Reshaping a nanobody against small nuclear ribonucleoprotein F

The target is eukaryotic small nuclear ribonucleoprotein F: MSLPLNPKPFLNGLTGKPVMVKLKWGMEYKDYLVSVDGYMNMQLANTEEYIDGALSGHLGEVLIRCNNVLYIRGVEEEEEDGEMKE

The starting binder is a 124-residue nanobody: QVQLVESGGGLVQAGGSLRLSCAASERTFSTYNMGWFRQAPGKEREFVAAINYNGGATDYADSVKGRFTISRDNNKNTISLQMNSLKPEDTAVYYCAALNRRRIGLDGDDADHWGQGTQVTVSS

Computed backbone of the complex, before any changes:
Amino acid sequence: MSLPLNPKPFLNGLTGKPVMVKLKWGMEYKDYLVSVDGYMNMQLANTEEYIDGALSGHLGEVLIRCNNVLYIRGVEEEEEDGEMKE
Amino acid sequence: QVQLVESGGGLVQAGGSLRLSCAASERTFSTYNMGWFRQAPGKEREFVAAINYNGGATDYADSVKGRFTISRDNNKNTISLQMNSLKPEDTAVYYCAALNRRRIGLDGDDADHWGQGTQVTVSS
């Protein structure tokens, strides 16, 4: 789920896939991970904001400097989601 | 346009308590997540606590967990930081901050707007 010391290899595996990004301030952002730049800024294009597991809003493009991220996890999609979702 | 006004700082003995407040407009609270940061002499400003724009989630720096509580008072349009079991190392200027929900931590600054700060001094 999270990589506490070095997030780069974990992020490489998630680029282009849907993710849920948990911030240190308790918000979660859901979208495809578009890119991670050389300053460890993450780009999300059509982001949904979640608070306590509930959709709070649609933010569009979101840019997050990685030092504000508590953890990132992959999110199942329809193609992959069909294997696990009930 | 965004104005953040801190209050409640002062001198307190170790083991004591203080409650800081930050006043802002209702529009500011509905637009931004809010936080407290602090800066001790000779050190960089560091994160202390944050509360999201609707008050549903909070977070704290490890150094203050269990001692500090951030809260929101919608009737007064304030956020507060209750600081208990204060230590000399908590001595700092405490800043209220408005945290951007779309551009998080960019431009090398943790927040879009900062208050002017309130001094907290904890004597031994």

The site lies mostly on the target's strands, around Leu23 to Tyr29, Glu49 to Ile51 and Leu59 to Arg65, with Trp25 on a loop and Asn67 and Asn68 in a helix. The nanobody's CDR3 loop pairs backbone to backbone with target Leu63 and Arg65, while residues from CDR2, CDR3 and the framework gather around target Trp25. Numbering runs sequentially along each chain and follows no antibody scheme.

All structures and effects on binding here are computed, and none is measured. Each round changes the parent sequence, meaning the best nanobody so far, and is compared with it.

Does Leu99Asp + Arg101Ile enhance affinity? No, predicted affinity is greatly diminished. In the parent's CDR3, Leu99 rests against target Trp25, while Arg101 forms a salt bridge with target Glu49 and a backbone hydrogen bond to Tyr29. The variant has no reliable placement on the target. Putting a charge beside an aromatic ring and removing a salt bridge could both hurt, and this pair cannot separate them.

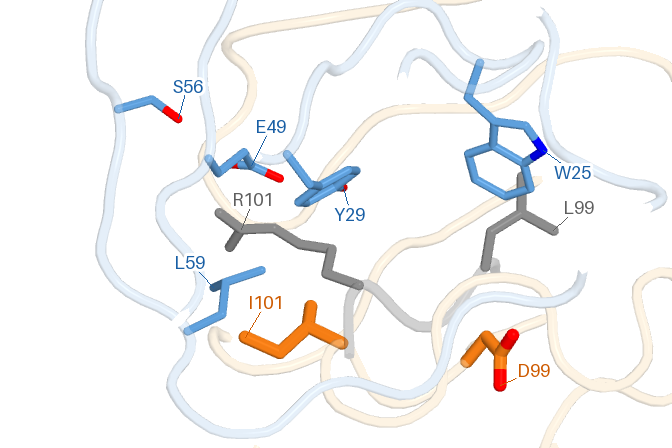
Leu99Asp + Arg101Ile near target Trp25, Tyr29 and Glu49, with old side chains in gray, new ones in orange and target residues in blue. Throughout, dashed lines are the polar contacts of just the one model drawn; the text follows the consensus of the predictions, so the two can differ.

Would Leu99Phe + Ile104Val bind better or worse? Much worse, by prediction. Besides Leu99's contact with target Trp25, the parent has CDR3 Ile104 nestled among target Leu23, Tyr29, Ile64 and Asn68, its backbone bonded to Leu63 and Arg65. The variant's position is uncertain. Both changes stay hydrophobic, so shape may be the problem: phenylalanine could crowd the tryptophan, or valine could underfill the pocket.

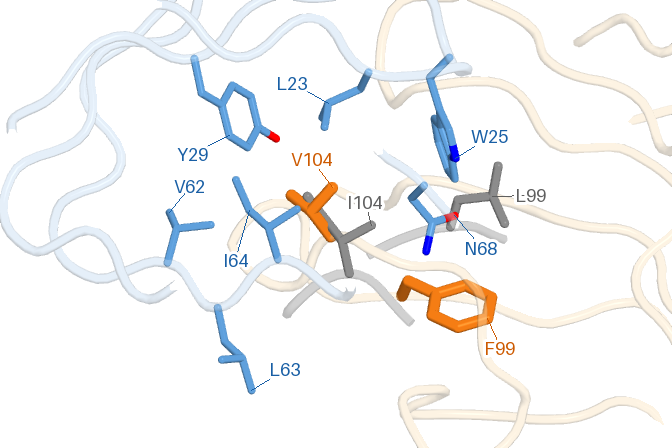
Leu99Phe + Ile104Val with target Leu23, Trp25, Tyr29 and Ile64.

Does Ile104Tyr make the nanobody bind better? No, it is predicted to bind worse. Tyrosine brings a larger, flatter side chain and a hydroxyl to the target pocket around Leu23, Tyr29 and Ile64. No dependable complex emerges with this parent, so there are no new contacts to explain the drop.

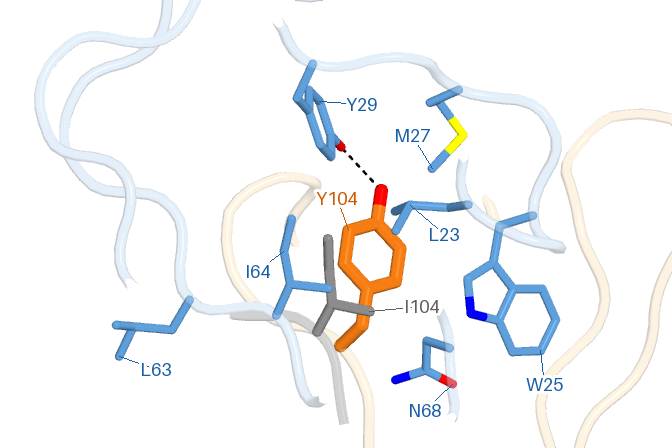
Ile104Tyr with target Leu23, Trp25, Tyr29 and Ile64.

What is the expected outcome of Asn52Phe + Tyr53Trp? Probably diminished binding. In the parent's CDR2, Asn52 lies against target Met27 and Ile51, and Tyr53 only grazes target Glu49 and Ser56. Bigger rings might seem suited to methionine and isoleucine, but the variant finds no convincing position. The loop may lack room for both.

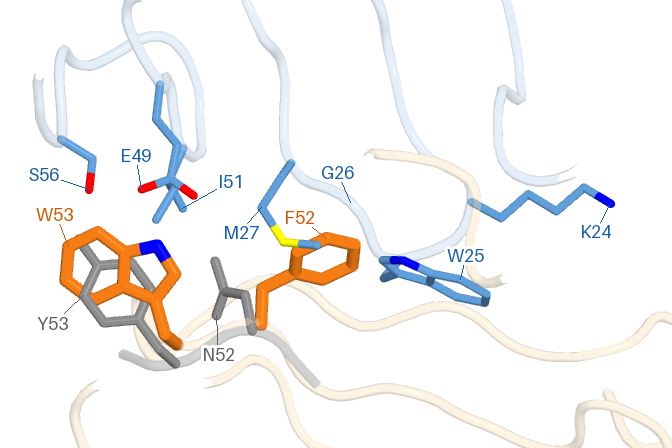
Asn52Phe + Tyr53Trp laid onto the earlier design's pose, near target Trp25, Met27 and Ile51.

What follows from Arg102Leu + Leu106Trp? Decline, and the predicted drop is large. CDR3 Arg102 lies along target Leu59, hydrogen bonds to its backbone and pairs with the backbone of Leu63, while binder Leu106 leans on that same Leu63. The variant cannot be placed with confidence. Leucine has no side-chain hydrogen bond to offer and tryptophan adds bulk, so either could be responsible.

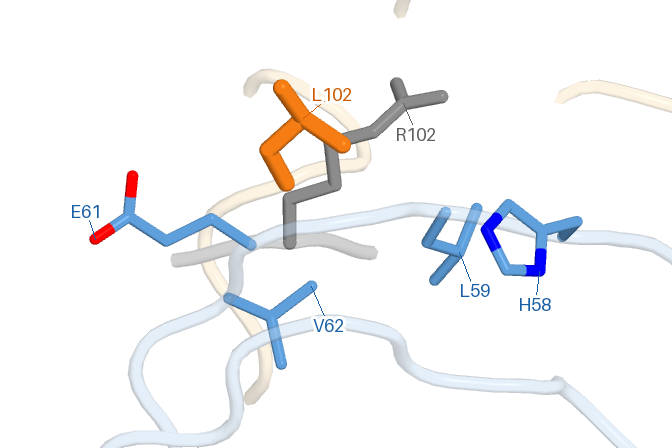
Arg102Leu beside target His58, Leu59, Glu61 and Val62.

Is binding better after Arg102Lys + Arg103Trp? No, it is computed to be far worse, with no clear docking position. Lysine keeps the charge of binder Arg102 but lacks its reach and its broad hydrogen-bonding group. Neighbouring Arg103 only brushes target Leu63 in the parent. Arginine itself may matter at 102, although the added tryptophan could equally be the cause.

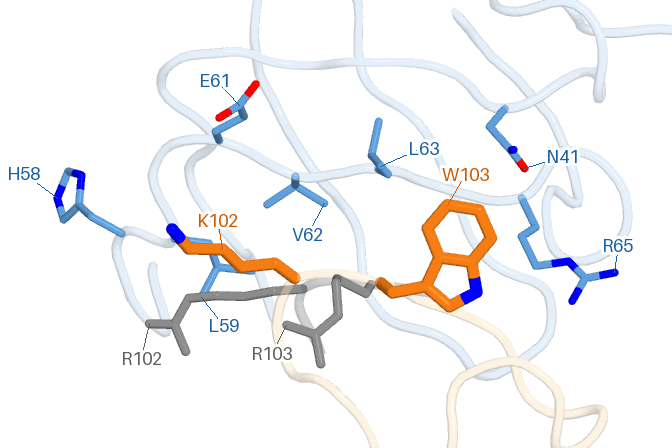
Arg102Lys + Arg103Trp near target Leu59, Val62, Leu63 and Arg65.

Does Asn54Gly enhance affinity? No, predicted affinity is comparable. CDR2 Asn54 makes only glancing contact with target Ile51, and glycine makes no lasting contact. Elsewhere, binder Leu106 gains contact with target Arg65, and binder Ala50 loses target Trp25. This side chain seems to contribute little, and the starting sequence remains the parent.

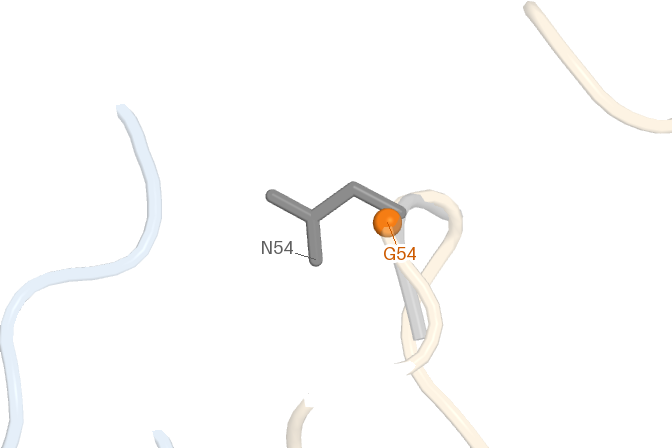
Asn54Gly, with the old binder laid onto the new pose and no target residue close enough to draw.

Would Ala57Ile bind better or worse? Better; predicted binding improves. CDR2 Ala57 hardly reaches target Asp52, whereas isoleucine settles against target Trp25 and the whole nanobody shifts. Binder Asn52 leaves target Met27 and Ile51 to lie against Trp25 and hydrogen bond to its backbone. Binder Tyr53 gains target Gly26, while framework Phe47 loses Trp25. A branched hydrophobic side chain suits the broad tryptophan ring and probably helps CDR2 close around it. Ile57 joins the parent sequence.

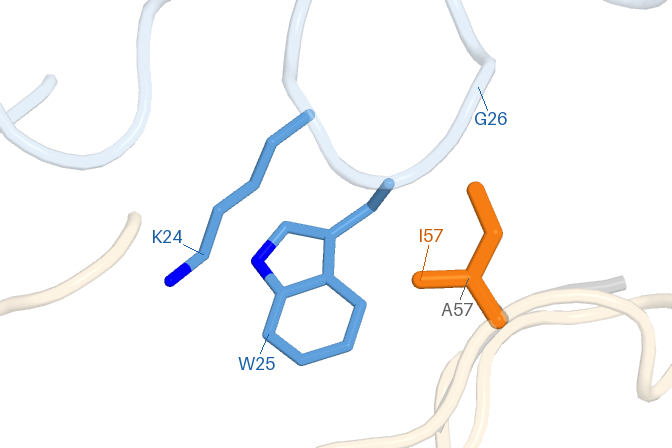
Ala57Ile with target Lys24, Trp25 and Gly26, the old binder laid onto the new pose.

Does Gly105Arg make the nanobody bind better? No, modelled binding is far worse. CDR3 Gly105 sits in light contact with target Arg65 and Asn68, and the variant has no trustworthy pose. A long positive side chain could clash with or repel Arg65, and the loop may also need glycine's backbone freedom.

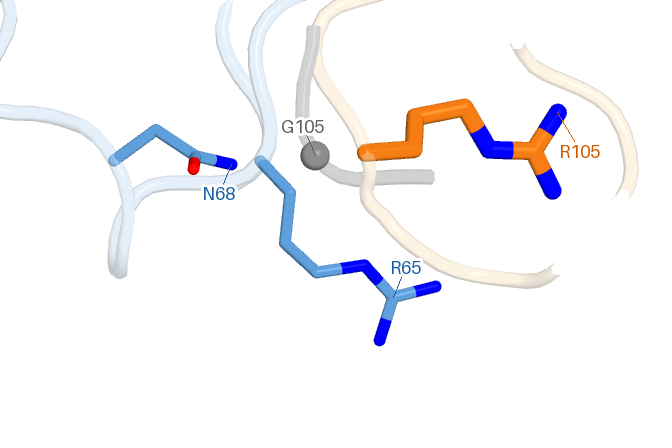
Gly105Arg beside target Arg65 and Asn68.

What is the expected outcome of Ala50Asn + Ile104Tyr? Probably diminished binding. CDR2 Asn50 touches target Trp25, as alanine did. Binder Tyr104 keeps isoleucine's pocket contacts and backbone pairing, reaches Trp25, and hydrogen bonds to target Tyr29 and, through its backbone, Asn68. Binder Leu106 loses target Leu63. With so much gained, the contacts do not readily explain the decline.

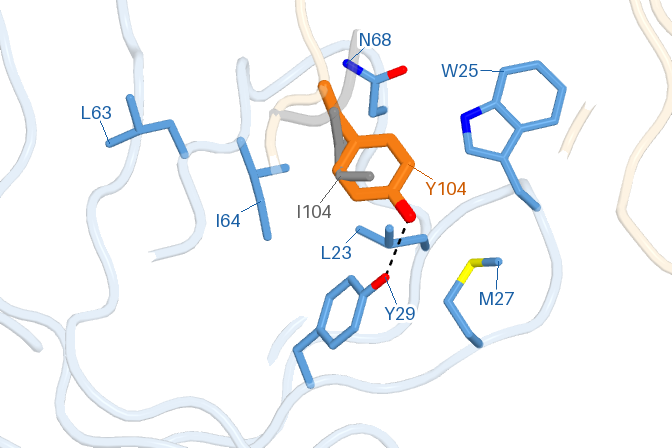
Ile104Tyr among target Leu23, Trp25, Tyr29 and Asn68.

What does Ile104Tyr alone do to the Ile57 parent? Decline, according to the prediction. The tyrosine again adds contact with target Trp25 and a hydrogen bond to Tyr29, while binder Arg101 loses contact with target Leu59. The previous drop therefore did not require Asn50. The ring may fit at some cost to the surrounding loop.

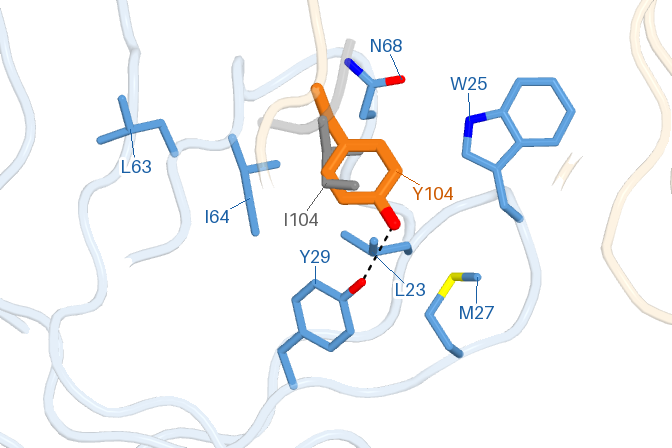
Ile104Tyr with target Trp25, Tyr29, Leu63 and Ile64.

Is binding better after Asn52Ser + Tyr53Trp? No, it is predicted to be much worse, and the nanobody's placement becomes unreliable. In this parent, Asn52 hydrogen bonds to the backbone of target Trp25, and Tyr53 covers target Gly26, Met27 and Ile51. Serine may be too short for that bond, or tryptophan too large for that surface. Both declining CDR2 pairs contain Trp53, but both also remove Asn52.

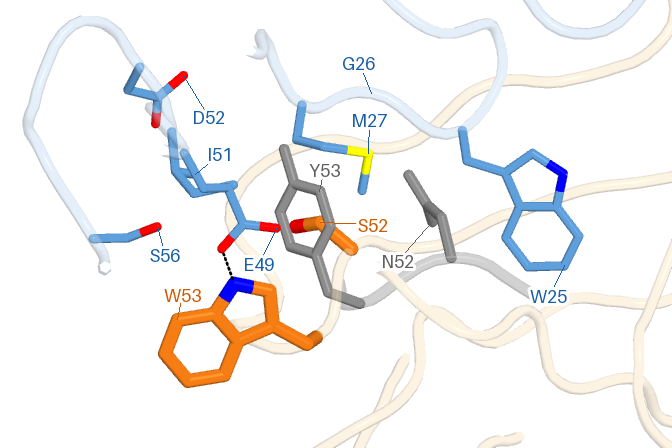
Asn52Ser + Tyr53Trp near target Trp25, Gly26, Met27 and Ile51.

Does Ala50Asn + Asn100Ser enhance affinity? Yes, predicted affinity is enhanced. Binder position 50 touches target Trp25 before and after, and CDR3 position 100 has no persistent target contact as either residue. Binder Asp59 even loses its contact with Trp25, so the interface offers no evident explanation. Both changes enter the parent sequence.

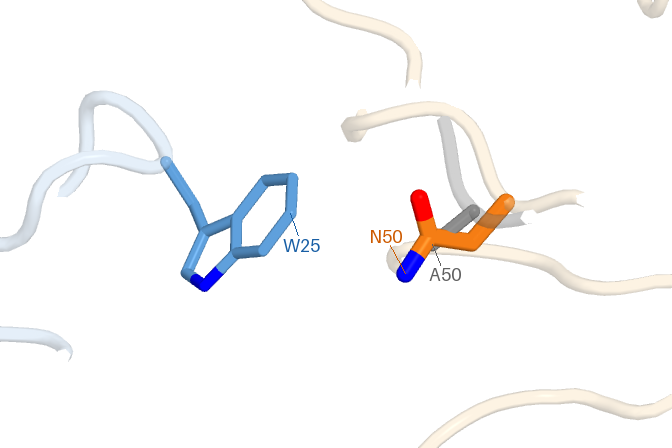
Ala50Asn beside target Trp25.

Would Gly56Ala + Ile104Tyr bind better or worse? Worse; predicted binding drops. CDR2 position 56 stays clear of the target either way, and Tyr104 again adds target Trp25 and the hydrogen bond to Tyr29. Binder Asp59 regains Trp25, and binder Leu106 trades target Leu63 for Asn67. The result resembles the earlier tyrosine rounds, though Ala56 may share the cost.

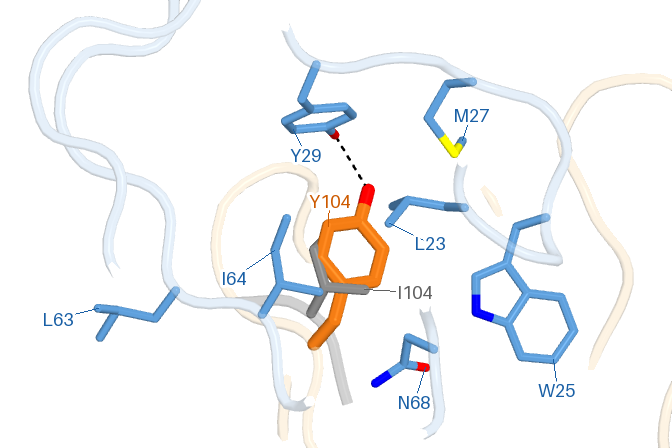
Ile104Tyr with target Leu23, Tyr29, Leu63 and Asn68.

Does reverting with Asn50Ala make the nanobody bind better? No, modelled binding stays about the same. Either residue touches target Trp25, and with alanine, binder Asp59 returns to that ring. This points to Asn100Ser as the likely source of the earlier gain, perhaps through the shape of CDR3. The parent keeps Asn50.

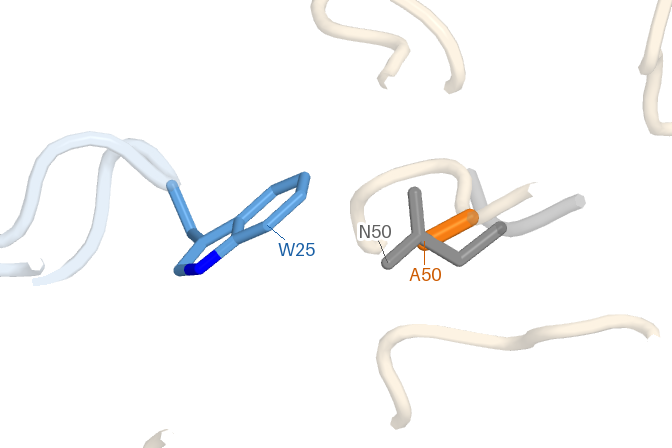
Asn50Ala beside target Trp25.

What is the expected outcome of Ile104Tyr + Asp109Gly? Probably improved binding. Tyr104 fills the pocket, touches target Trp25 and hydrogen bonds to Tyr29 as before, while CDR3 position 109 has no stable target contact as either residue. The backbone hydrogen bond to target Asn68 passes from binder position 104 to Gly105. Binder Leu106 leaves target Leu63 and forms a backbone hydrogen bond to Asn67. Glycine may let the loop relax around the tyrosine, or removing the charge may help independently. Asp109Gly is never tried alone, so the credit belongs to the pair, and both are kept.

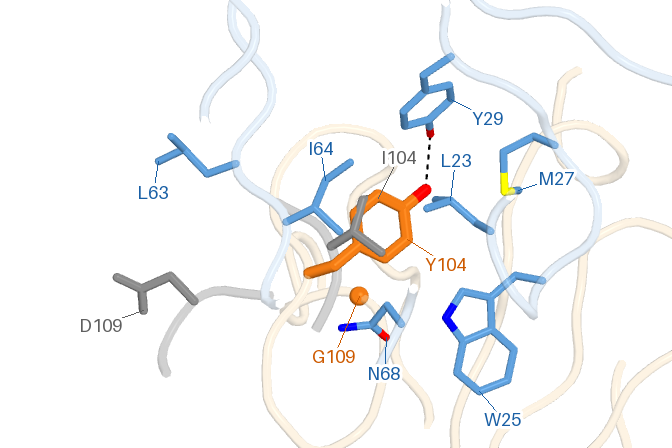
Ile104Tyr + Asp109Gly, with target Leu23, Trp25, Tyr29 and Asn68.

The best design overall carries Ala50Asn + Ala57Ile + Asn100Ser + Ile104Tyr + Asp109Gly: QVQLVESGGGLVQAGGSLRLSCAASERTFSTYNMGWFRQAPGKEREFVANINYNGGITDYADSVKGRFTISRDNNKNTISLQMNSLKPEDTAVYYCAALSRRRYGLDGGDADHWGQGTQVTVSS

It is predicted to bind far better than the starting nanobody, although confidence in its modelled interface is only moderate.

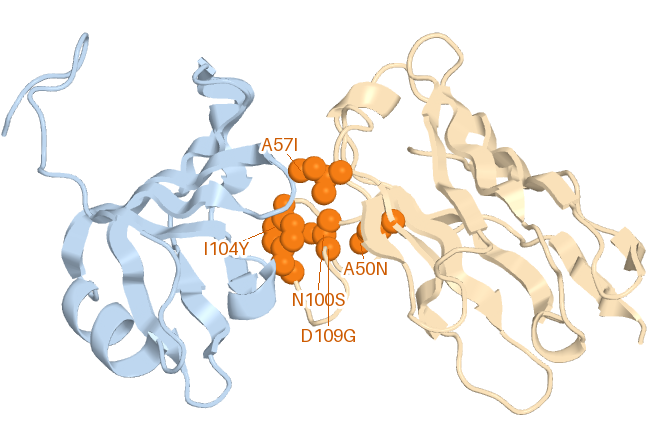
The whole final complex, with the target in pale blue, the binder in pale orange and side chains that differ from the start as orange spheres.

The predictions favor a binder that surrounds target Trp25 with CDR2 and pairs CDR3 with the backbone of target Leu63 and Arg65. On CDR2, that means a branched hydrophobic residue at 57, Asn52 bonding to the tryptophan's backbone, and Tyr53 covering target Gly26, Met27 and Ile51. Position 50 accepts alanine or asparagine, and the side chain at 54 appears dispensable.

On CDR3, they favor keeping Arg101 opposite target Glu49, Arg102 along target Leu59, glycine at 105 and leucine at 99 and 106, though of these only 105 is changed alone. Position 104 suits a substantial, largely hydrophobic side chain for the target pocket of Leu23, Tyr29 and Ile64. Isoleucine is the safer choice, with tyrosine coming out ahead only alongside Gly109. Small residues at 100 and 109 feature in the gains despite making no steady target contact.

The predictions disfavor arginine at 105, next to target Arg65, and every tested pair that replaces Arg101 or Arg102 or introduces tryptophan or phenylalanine. Extra contacts alone are a poor guide here, since tyrosine at 104 adds them whether predicted binding rises or falls.